# Changes to a nanobody against a Paracoccus VbhA domain protein

The target is the antitoxin VbhA domain-containing protein from Paracoccus.

Target sequence: MSIPTLSAFTDDQLREAYAFQVRQGYRGDMGRTAAAMALLEDDGTIADDDMIERLAAEIGRAVEESGAHD

Starting nanobody, numbered sequentially along the chain: QVQLVESGGGMVQPGGSLRLSCAASGFTFSDYAMSWVRRAPGKGPEWVSTILPRRGRPYYADSVKGRFTISRDNAKNTLYLQMNSLKPEDTALYYCARESFSYRSGGNYDHWGQGTQVTVSS

Predicted starting complex, target first:
């Protein structure tokens, strides 16, 4: 069953997705958005803009809590 | 099969404008984020701009914000880059690229066009 949920991703998955996008050269809003898109693409989820924005916000929270910005 | 064909490049003086186009075929265009990437002579690729699927929220590199506008026409399977206030440092080969953000593709871009040359000189 392929149901898009924001709680399906652990904080470690969120941080790893962001770190990968930063290594590709994205930062800030674009880095968080790219990480959200990557997670949803790997999950097989067709996401609307609202879902992408909410997941990007969760990525931002997870990254801030760890203190990592690499 | 996926095809991306860029056009609209050329020579302009500083302060001038150009509009680049990228014709896409072989995939559901509206389902993909799309990017412009440029390569200046002797340099590696530099991300310029990305537009999200469907409604197309845009993102820009700091070096082009306020001067460049990315857009898409999903009915025509076409990506655009409006470039205004062009500078000599914008001189580059500009590529249209289909985004894949997935780790399984090994990177952000899974298909590239051949590029279109933009030359800004006085």
């Amino acid at each position: 069953m392929s149901i898009p949920t924001l709680s399906a991703f652990t904080d470690d998955q969120l941080r790893e997705a962001y770190a990968f996008q930063v290594r590709q050269g994205y930062r800030g809003d674009m880095g968080r958005t790219a990480a959200a898109m990557a997670l949803l693409e790997d999950d097989g989820t067709i996401a609307d803009d609202d879902m992408i924005e909410r997941l990007a916000a969760e990525i931002g929270r997870a990254v801030e809590e760890s203190g990592a910005h690499d | 099969q996926v095809q991306l064909v860029e056009s609209g490049g050329g020579m302009v003086q500083p302060g001038g404008s150009l509009r680049l186009s990228c014709a896409a075929s072989g995939f559901t265009f509206s389902d993909y984020a799309m990017s412009w990437v440029r390569r200046a002579p002797g340099k590696g690729p530099e991300w310029v701009s990305t537009i999200l699927p469907r409604r197309g929220r845009p993102y820009y590199a700091d070096s082009v914000k306020g001067r460049f506008t990315i857009s898409r026409d999903n009915a025509k399977n076409t990506l655009y880059l409006q470039m205004n206030s062009l500078k000599p440092e914008d001189t580059a080969l500009y590529y249209c690229a289909r985004e894949s953000f997935s780790y399984r593709s090994g990177g952000n871009y899974d298909h590239w066009g051949q590029g279109t040359q933009v030359t800004v000189s006085s």

Every structure and binding outcome described here is a computational prediction, not a measurement.

1. S35D, in CDR1, is predicted to weaken binding severely. The serine has no consistent contact with the target, yet with aspartate the nanobody cannot be placed reliably. This position usually faces into a nanobody's fold, so the cost may come from burying a charge. The starting nanobody remains the parent sequence.

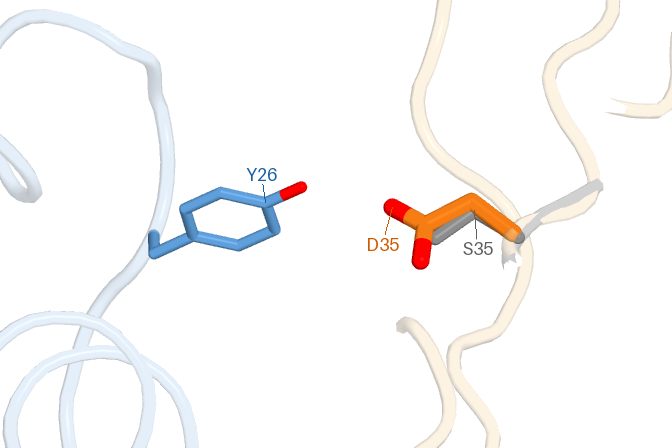
S35D overlaid on the parent's pose near target Y26, with the old side chain gray, the new one orange and target residues blue. These views use one predicted model apiece and draw its polar contacts as dashes; only those that persist from model to model count as bonds in the text.

2. D31N/R57H has a positive predicted effect and becomes the parent sequence. In CDR1, N31 rests against target I46, where the aspartate had no lasting partner. In CDR2, H57 gives up the arginine's salt bridge to target E53 and only grazes that residue and D49. Nearby, binder A33 picks up target M37, and binder L52 trades target T33 for M37 and D49. This repacking may outweigh the lost ion pair, though neither change can be credited alone.

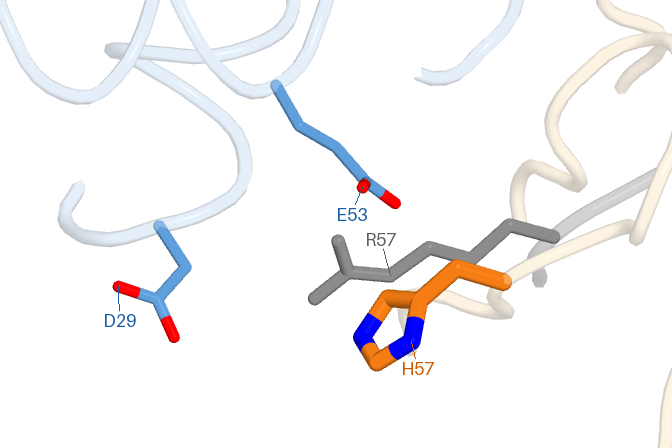
R57H beside target D29 and E53.

3. With N31P, the modelled interaction gets much weaker. The asparagine lies against target I46, whereas the proline candidate has no dependable binding geometry. Proline restricts the backbone and removes its amide hydrogen, which could distort CDR1.

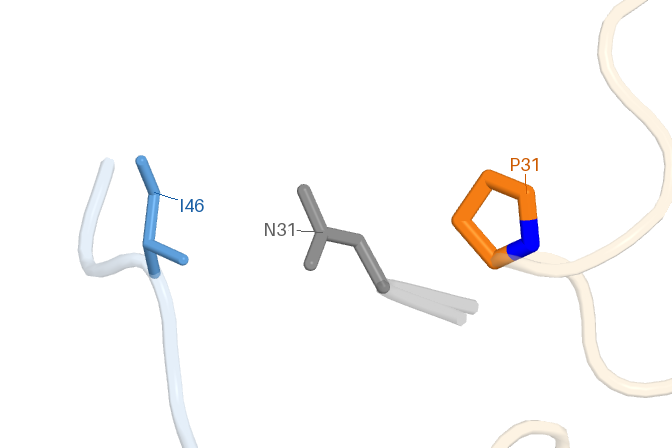
N31P next to target I46.

4. P53R is predicted to diminish binding sharply. The CDR2 proline makes a nonpolar contact with target I52, and with arginine no credible complex emerges. Although the target is acidic, a long charged side chain probably fits this spot poorly, and the loop may also miss the proline's rigidity.

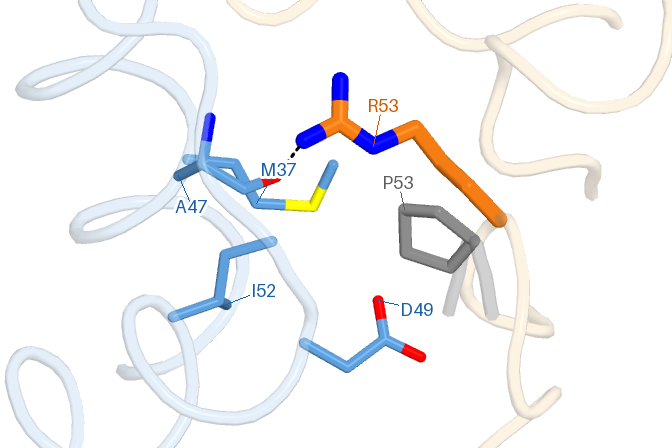
P53R among target M37, A47, D49 and I52.

5. For R54Y, in CDR2, the predicted effect is strongly negative. Tyrosine keeps the arginine's packing and backbone hydrogen bond with target D49 and spreads onto A47 and D48. Elsewhere, despite some gains, binder N31 leaves target I46 and binder L52 leaves target M37 and I52. Accommodating the ring seems to cost more useful hydrophobic packing nearby.

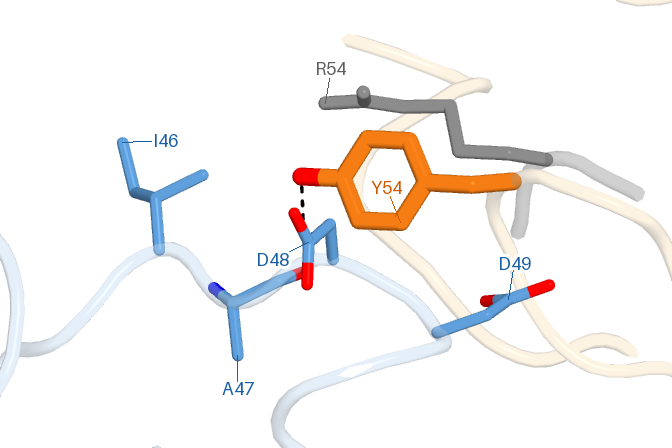
R54Y alongside target I46, A47, D48 and D49.

6. T50I/Y103M/N108T is predicted to weaken binding. In CDR2, I50 meets target M30 just as threonine does. In CDR3, M103 keeps the tyrosine's contact with target F20, reaches A17, A38 and L39, and bonds to D42 through its backbone, while T108 newly touches target Q24. However, binder N31, A33 and L52 lose target I46, M37 and D49, respectively. The CDR3 gains may come at the other loops' expense, but the three changes cannot be separated.

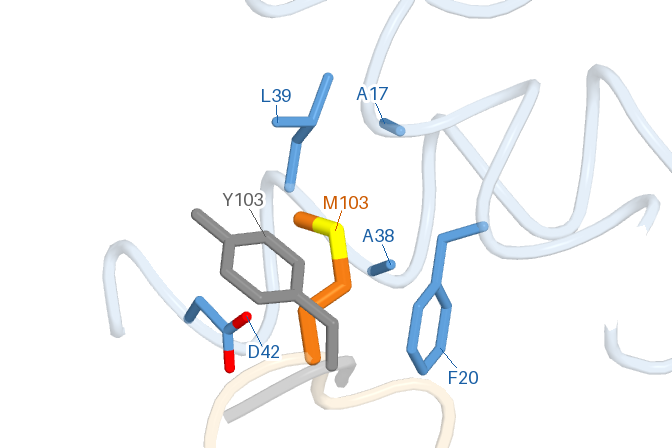
Y103M with target A17, F20, A38, L39 and D42.

7. The modelled interaction gets weaker with R54N. Asparagine preserves the packing and backbone hydrogen bond with target D49 and adds a bond to that residue's main chain, so the contacts do not explain the loss. One possibility is that arginine's charge helps near this acidic stretch even without a salt bridge.

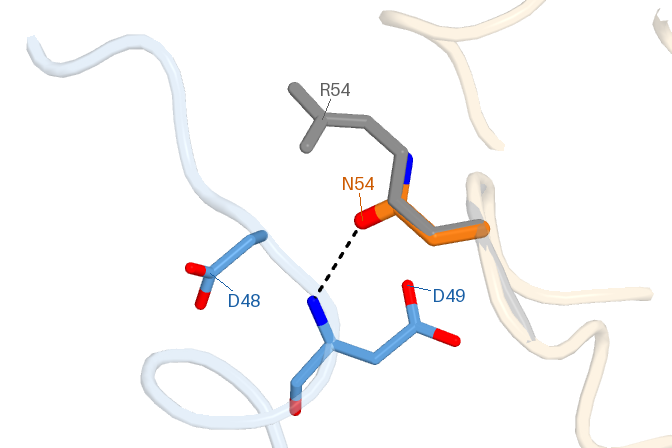
R54N beside target D48 and D49.

8. N31L/Y59H/S102H has a large negative predicted effect. All three loops change, and the candidate finds no well-defined position on the target. In the parent sequence, N31 touches target I46, Y59 covers target D29, M30 and T33 while hydrogen bonding to T33, and S102 bonds to target E41 and D42. Histidine may be too short to replace the tyrosine or too bulky to replace the serine, but no single change is isolated.

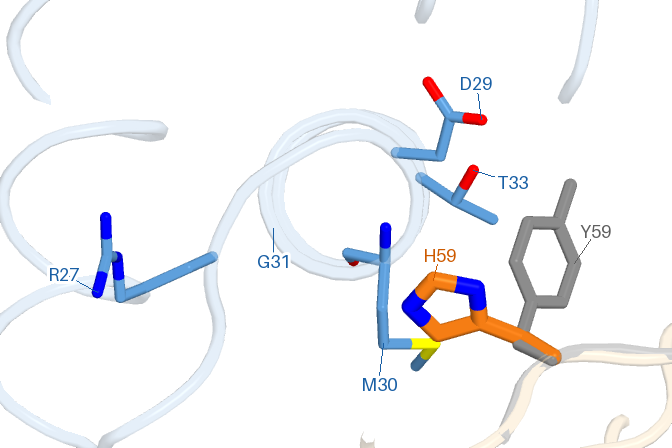
Y59H superimposed on the parent's pose, with target R27, D29, M30, G31 and T33.

9. L52K/R54K is predicted to diminish binding greatly, and the placement of the nanobody becomes uncertain. The parent's L52 sits among target M37, D49, I52 and E53, while its R54 leans on D49. Lysine conserves the charge at position 54, so suspicion falls more on position 52, where it replaces a branched hydrocarbon next to methionine and isoleucine.

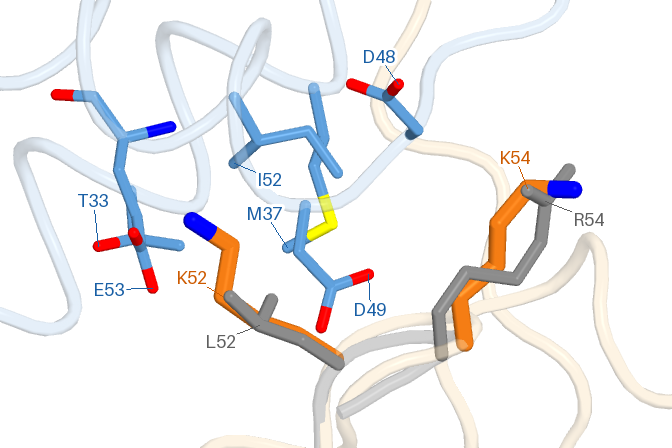
L52K/R54K overlaid on the parent's pose, with target T33, M37, D48, D49, I52 and E53.

10. R55Y/G56H makes the modelled interaction far weaker. Both original CDR2 residues hydrogen bond to target D49 through their backbones, and R55 forms salt bridges with target D50 and E53. The candidate yields no trustworthy arrangement. Tyrosine cannot supply those ion pairs, and replacing glycine may strain the turn that cradles the aspartate.

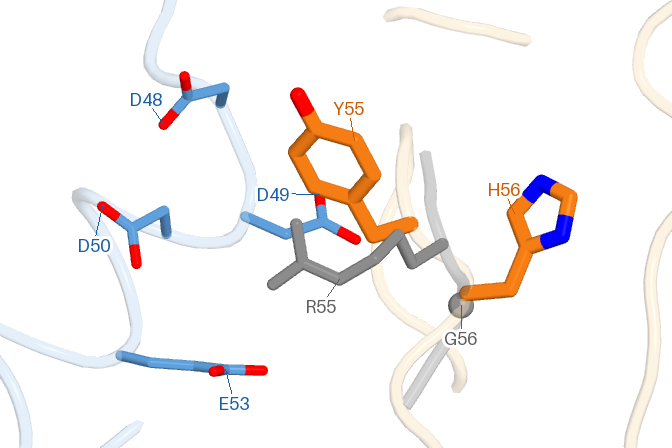
R55Y/G56H near target D48, D49, D50 and E53.

11. The predicted effect of R55H/F101I is heavily negative, with no reliable docking geometry. In the parent's CDR3, F101 lies against target Q21, Y26, M30, A34, M37 and A38, and its backbone bonds to Q21 and E41. Isoleucine probably fills this largely nonpolar pocket less well, while a mostly neutral histidine is a poor substitute for arginine opposite target D50 and E53. Either loss could matter.

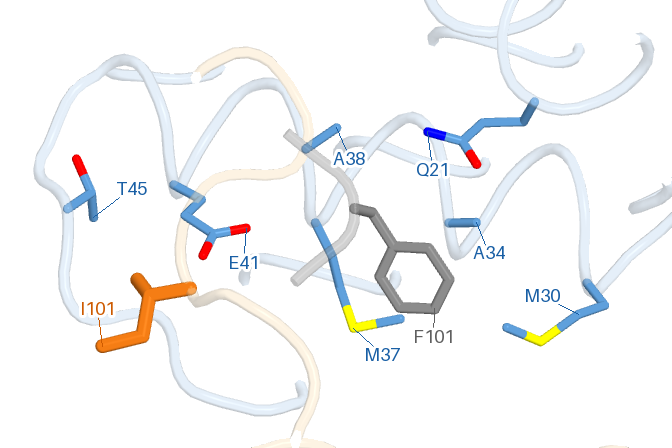
F101I placed on the parent's pose, with target Q21, M30, A34, M37, A38, E41 and T45.

12. H57N/F101I is predicted to diminish binding. N57 turns a glancing contact with target E53 into a hydrogen bond, but I101 touches only target E41, abandoning the phenylalanine's pocket. The nanobody shifts, separating its P53 from target I52 and breaking the salt bridge from its R55 to target E53. Losing the ring plausibly drives the movement, although the asparagine could contribute.

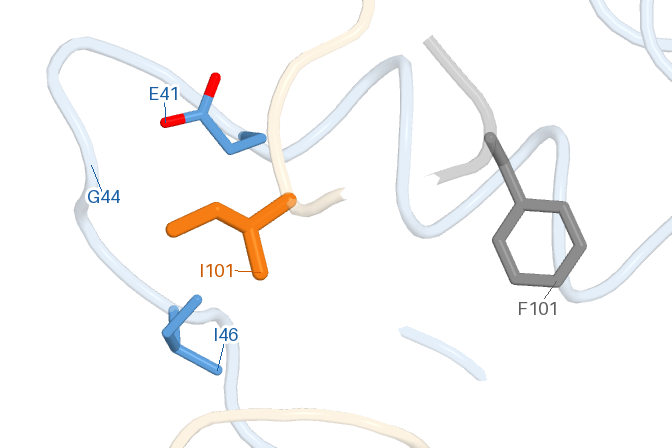
F101I with the parent laid onto the candidate's pose, showing target E41, G44 and I46.

13. With L52K/F101Y, the modelled interaction weakens drastically, and no convincing complex forms. Both original side chains contact target M37, and both replacements are more polar. Tyrosine keeps the ring but may bury an unsatisfied hydroxyl. Since L52K also appears in candidate 9, the tyrosine's own cost is unclear.

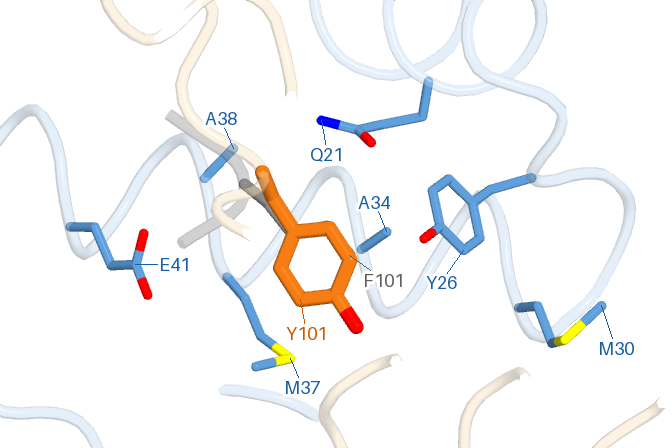
F101Y surrounded by target Q21, Y26, M30, A34, M37, A38 and E41.

14. L52N/F101V/G107L is predicted to weaken binding greatly, leaving the nanobody's position unresolved. Asparagine makes the leucine's site by target M37 and I52 polar, valine offers the pocket much less surface than phenylalanine, and leucine adds bulk where a CDR3 glycine just brushes target F20. Any of these could be responsible.

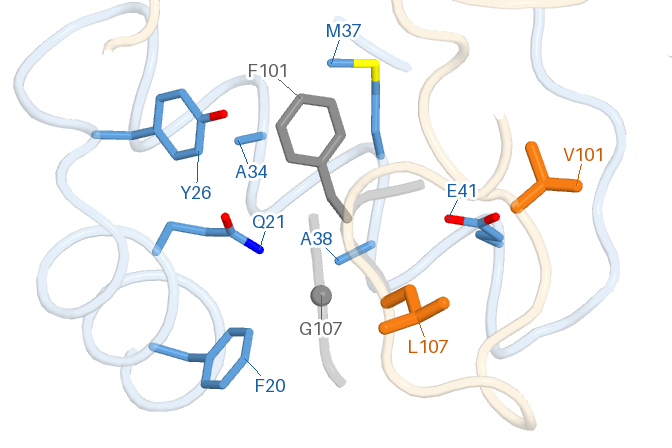
F101V/G107L overlaid on the parent's pose, with target F20, Q21, Y26, A34, M37, A38 and E41.

15. L52V has a negative predicted effect. Valine retains target M37 but no longer reaches D49, I52 or E53. Binder N31 and P53 also lose their packing, and binder R54 its backbone bond to target D49, which new CDR3 hydrogen bonds to target Y26 apparently do not offset. Leucine's reach seems to matter as well as its hydrophobicity.

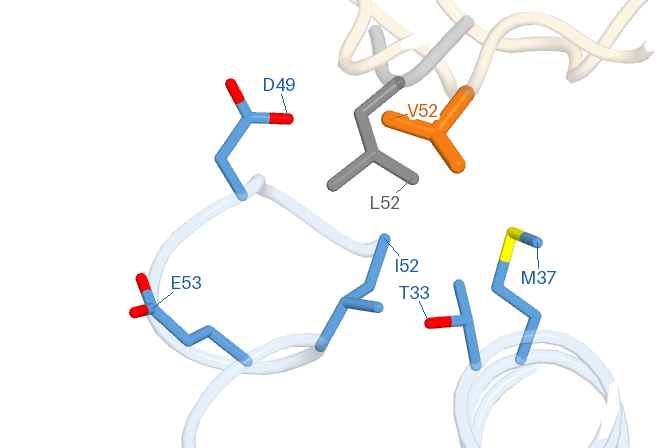
L52V among target T33, M37, D49, I52 and E53.

16. Y109R, in CDR3, is predicted to boost binding substantially, and it joins D31N/R57H in the parent sequence. Arginine hydrogen bonds to target Y26 just as tyrosine does, while binder F101 and S102 lose their backbone bonds to target E41. These contacts do not account for the gain. Longer-range attraction to the acidic target is a plausible explanation.

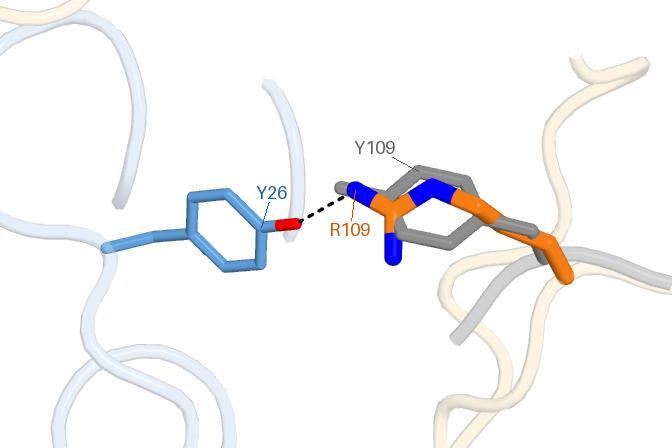
Y109R next to target Y26.

17. R54N/R104G leaves the modelled interaction much weaker and is not kept. N54 maintains the contacts with target D49, adds a bond to its backbone and touches D48. In CDR3, R104 only skims target D42, and glycine has no stable contact. So little is lost directly that the removal of two positive charges, or a looser CDR3, seems a likelier cause. R54N alone is already unfavorable in candidate 7, on a different parent.

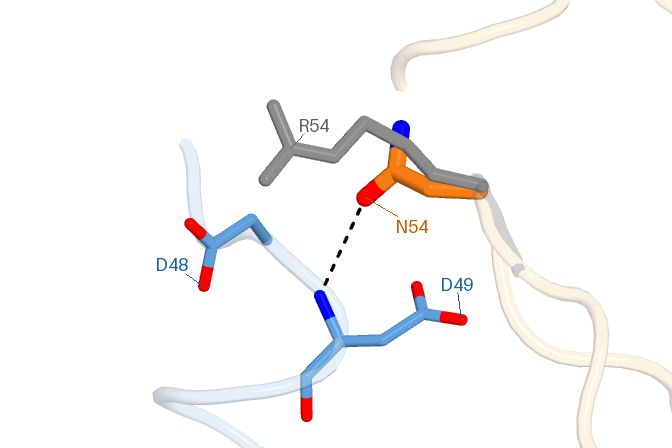
R54N with target D48 and D49.

18. S105R/G106R/R109F is predicted to strengthen binding, and all three CDR3 changes are kept. Where serine had no regular partner, R105 lies along target E41 and forms a salt bridge with D42. R106 loses the glycine's faint contact with target F20 and Q24, F109 gives up the bond to target Y26, and binder L52 slips off target M37. The new ion pair and greater net positive charge may outweigh these losses, though the individual contributions are unknown.

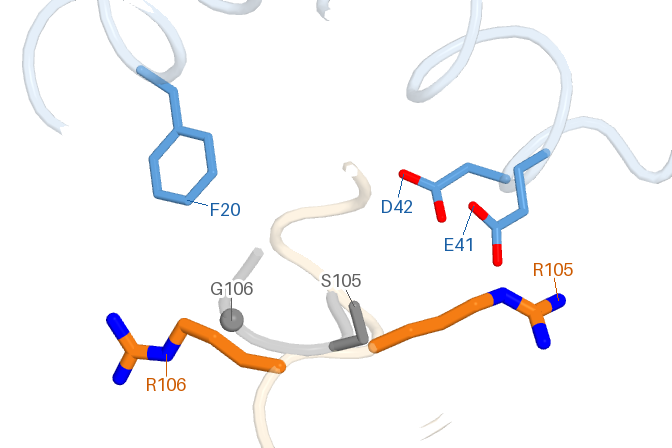
S105R/G106R near target F20, E41 and D42.

Candidate 18 is the best design overall. It carries D31N/R57H/S105R/G106R/Y109F and is predicted to bind far more strongly than the starting nanobody, with a confidently modelled interface.

Final sequence: QVQLVESGGGMVQPGGSLRLSCAASGFTFSNYAMSWVRRAPGKGPEWVSTILPRRGHPYYADSVKGRFTISRDNAKNTLYLQMNSLKPEDTALYYCARESFSYRRRGNFDHWGQGTQVTVSS

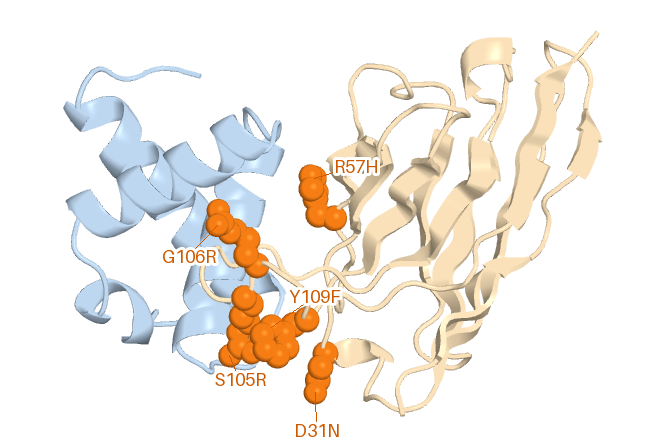
The whole final complex, with the target pale blue, the binder pale orange and side chains that differ from the start as orange spheres.

The predictions favor a nonpolar center over the target helix running from M30 to A38. Binder F101 fills the pocket there, supported by A33 on target M37, framework W47 and CDR2 T50 on target M30, and Y59 bonded to target T33. At the edges, binder N31 meets target I46 and binder Y103 meets target F20. Phenylalanine is the safest choice at 101, although every replacement comes with other changes. At binder position 52, leucine is favored over the shorter valine.

Around that center, the predictions favor hydrogen bond donors and positive charge facing two acidic patches. In CDR2, that means keeping P53, R54, R55 and G56, a turn whose backbone holds target D49 while R55 pairs with target D50 and E53. In CDR3, it means small polar S100 and S102, plus R105, opposite target E41 and D42. An arginine-rich CDR3 appears helpful, although the charge need not stay at position 109.

Positive charge is not favored everywhere: arginine at binder position 53 and both candidates with lysine at 52 have much weaker predicted binding. The models also argue against aspartate at 35, proline at 31, and tyrosine or asparagine at 54. Extra contacts at one residue are a poor guide when the neighboring loops lose their packing.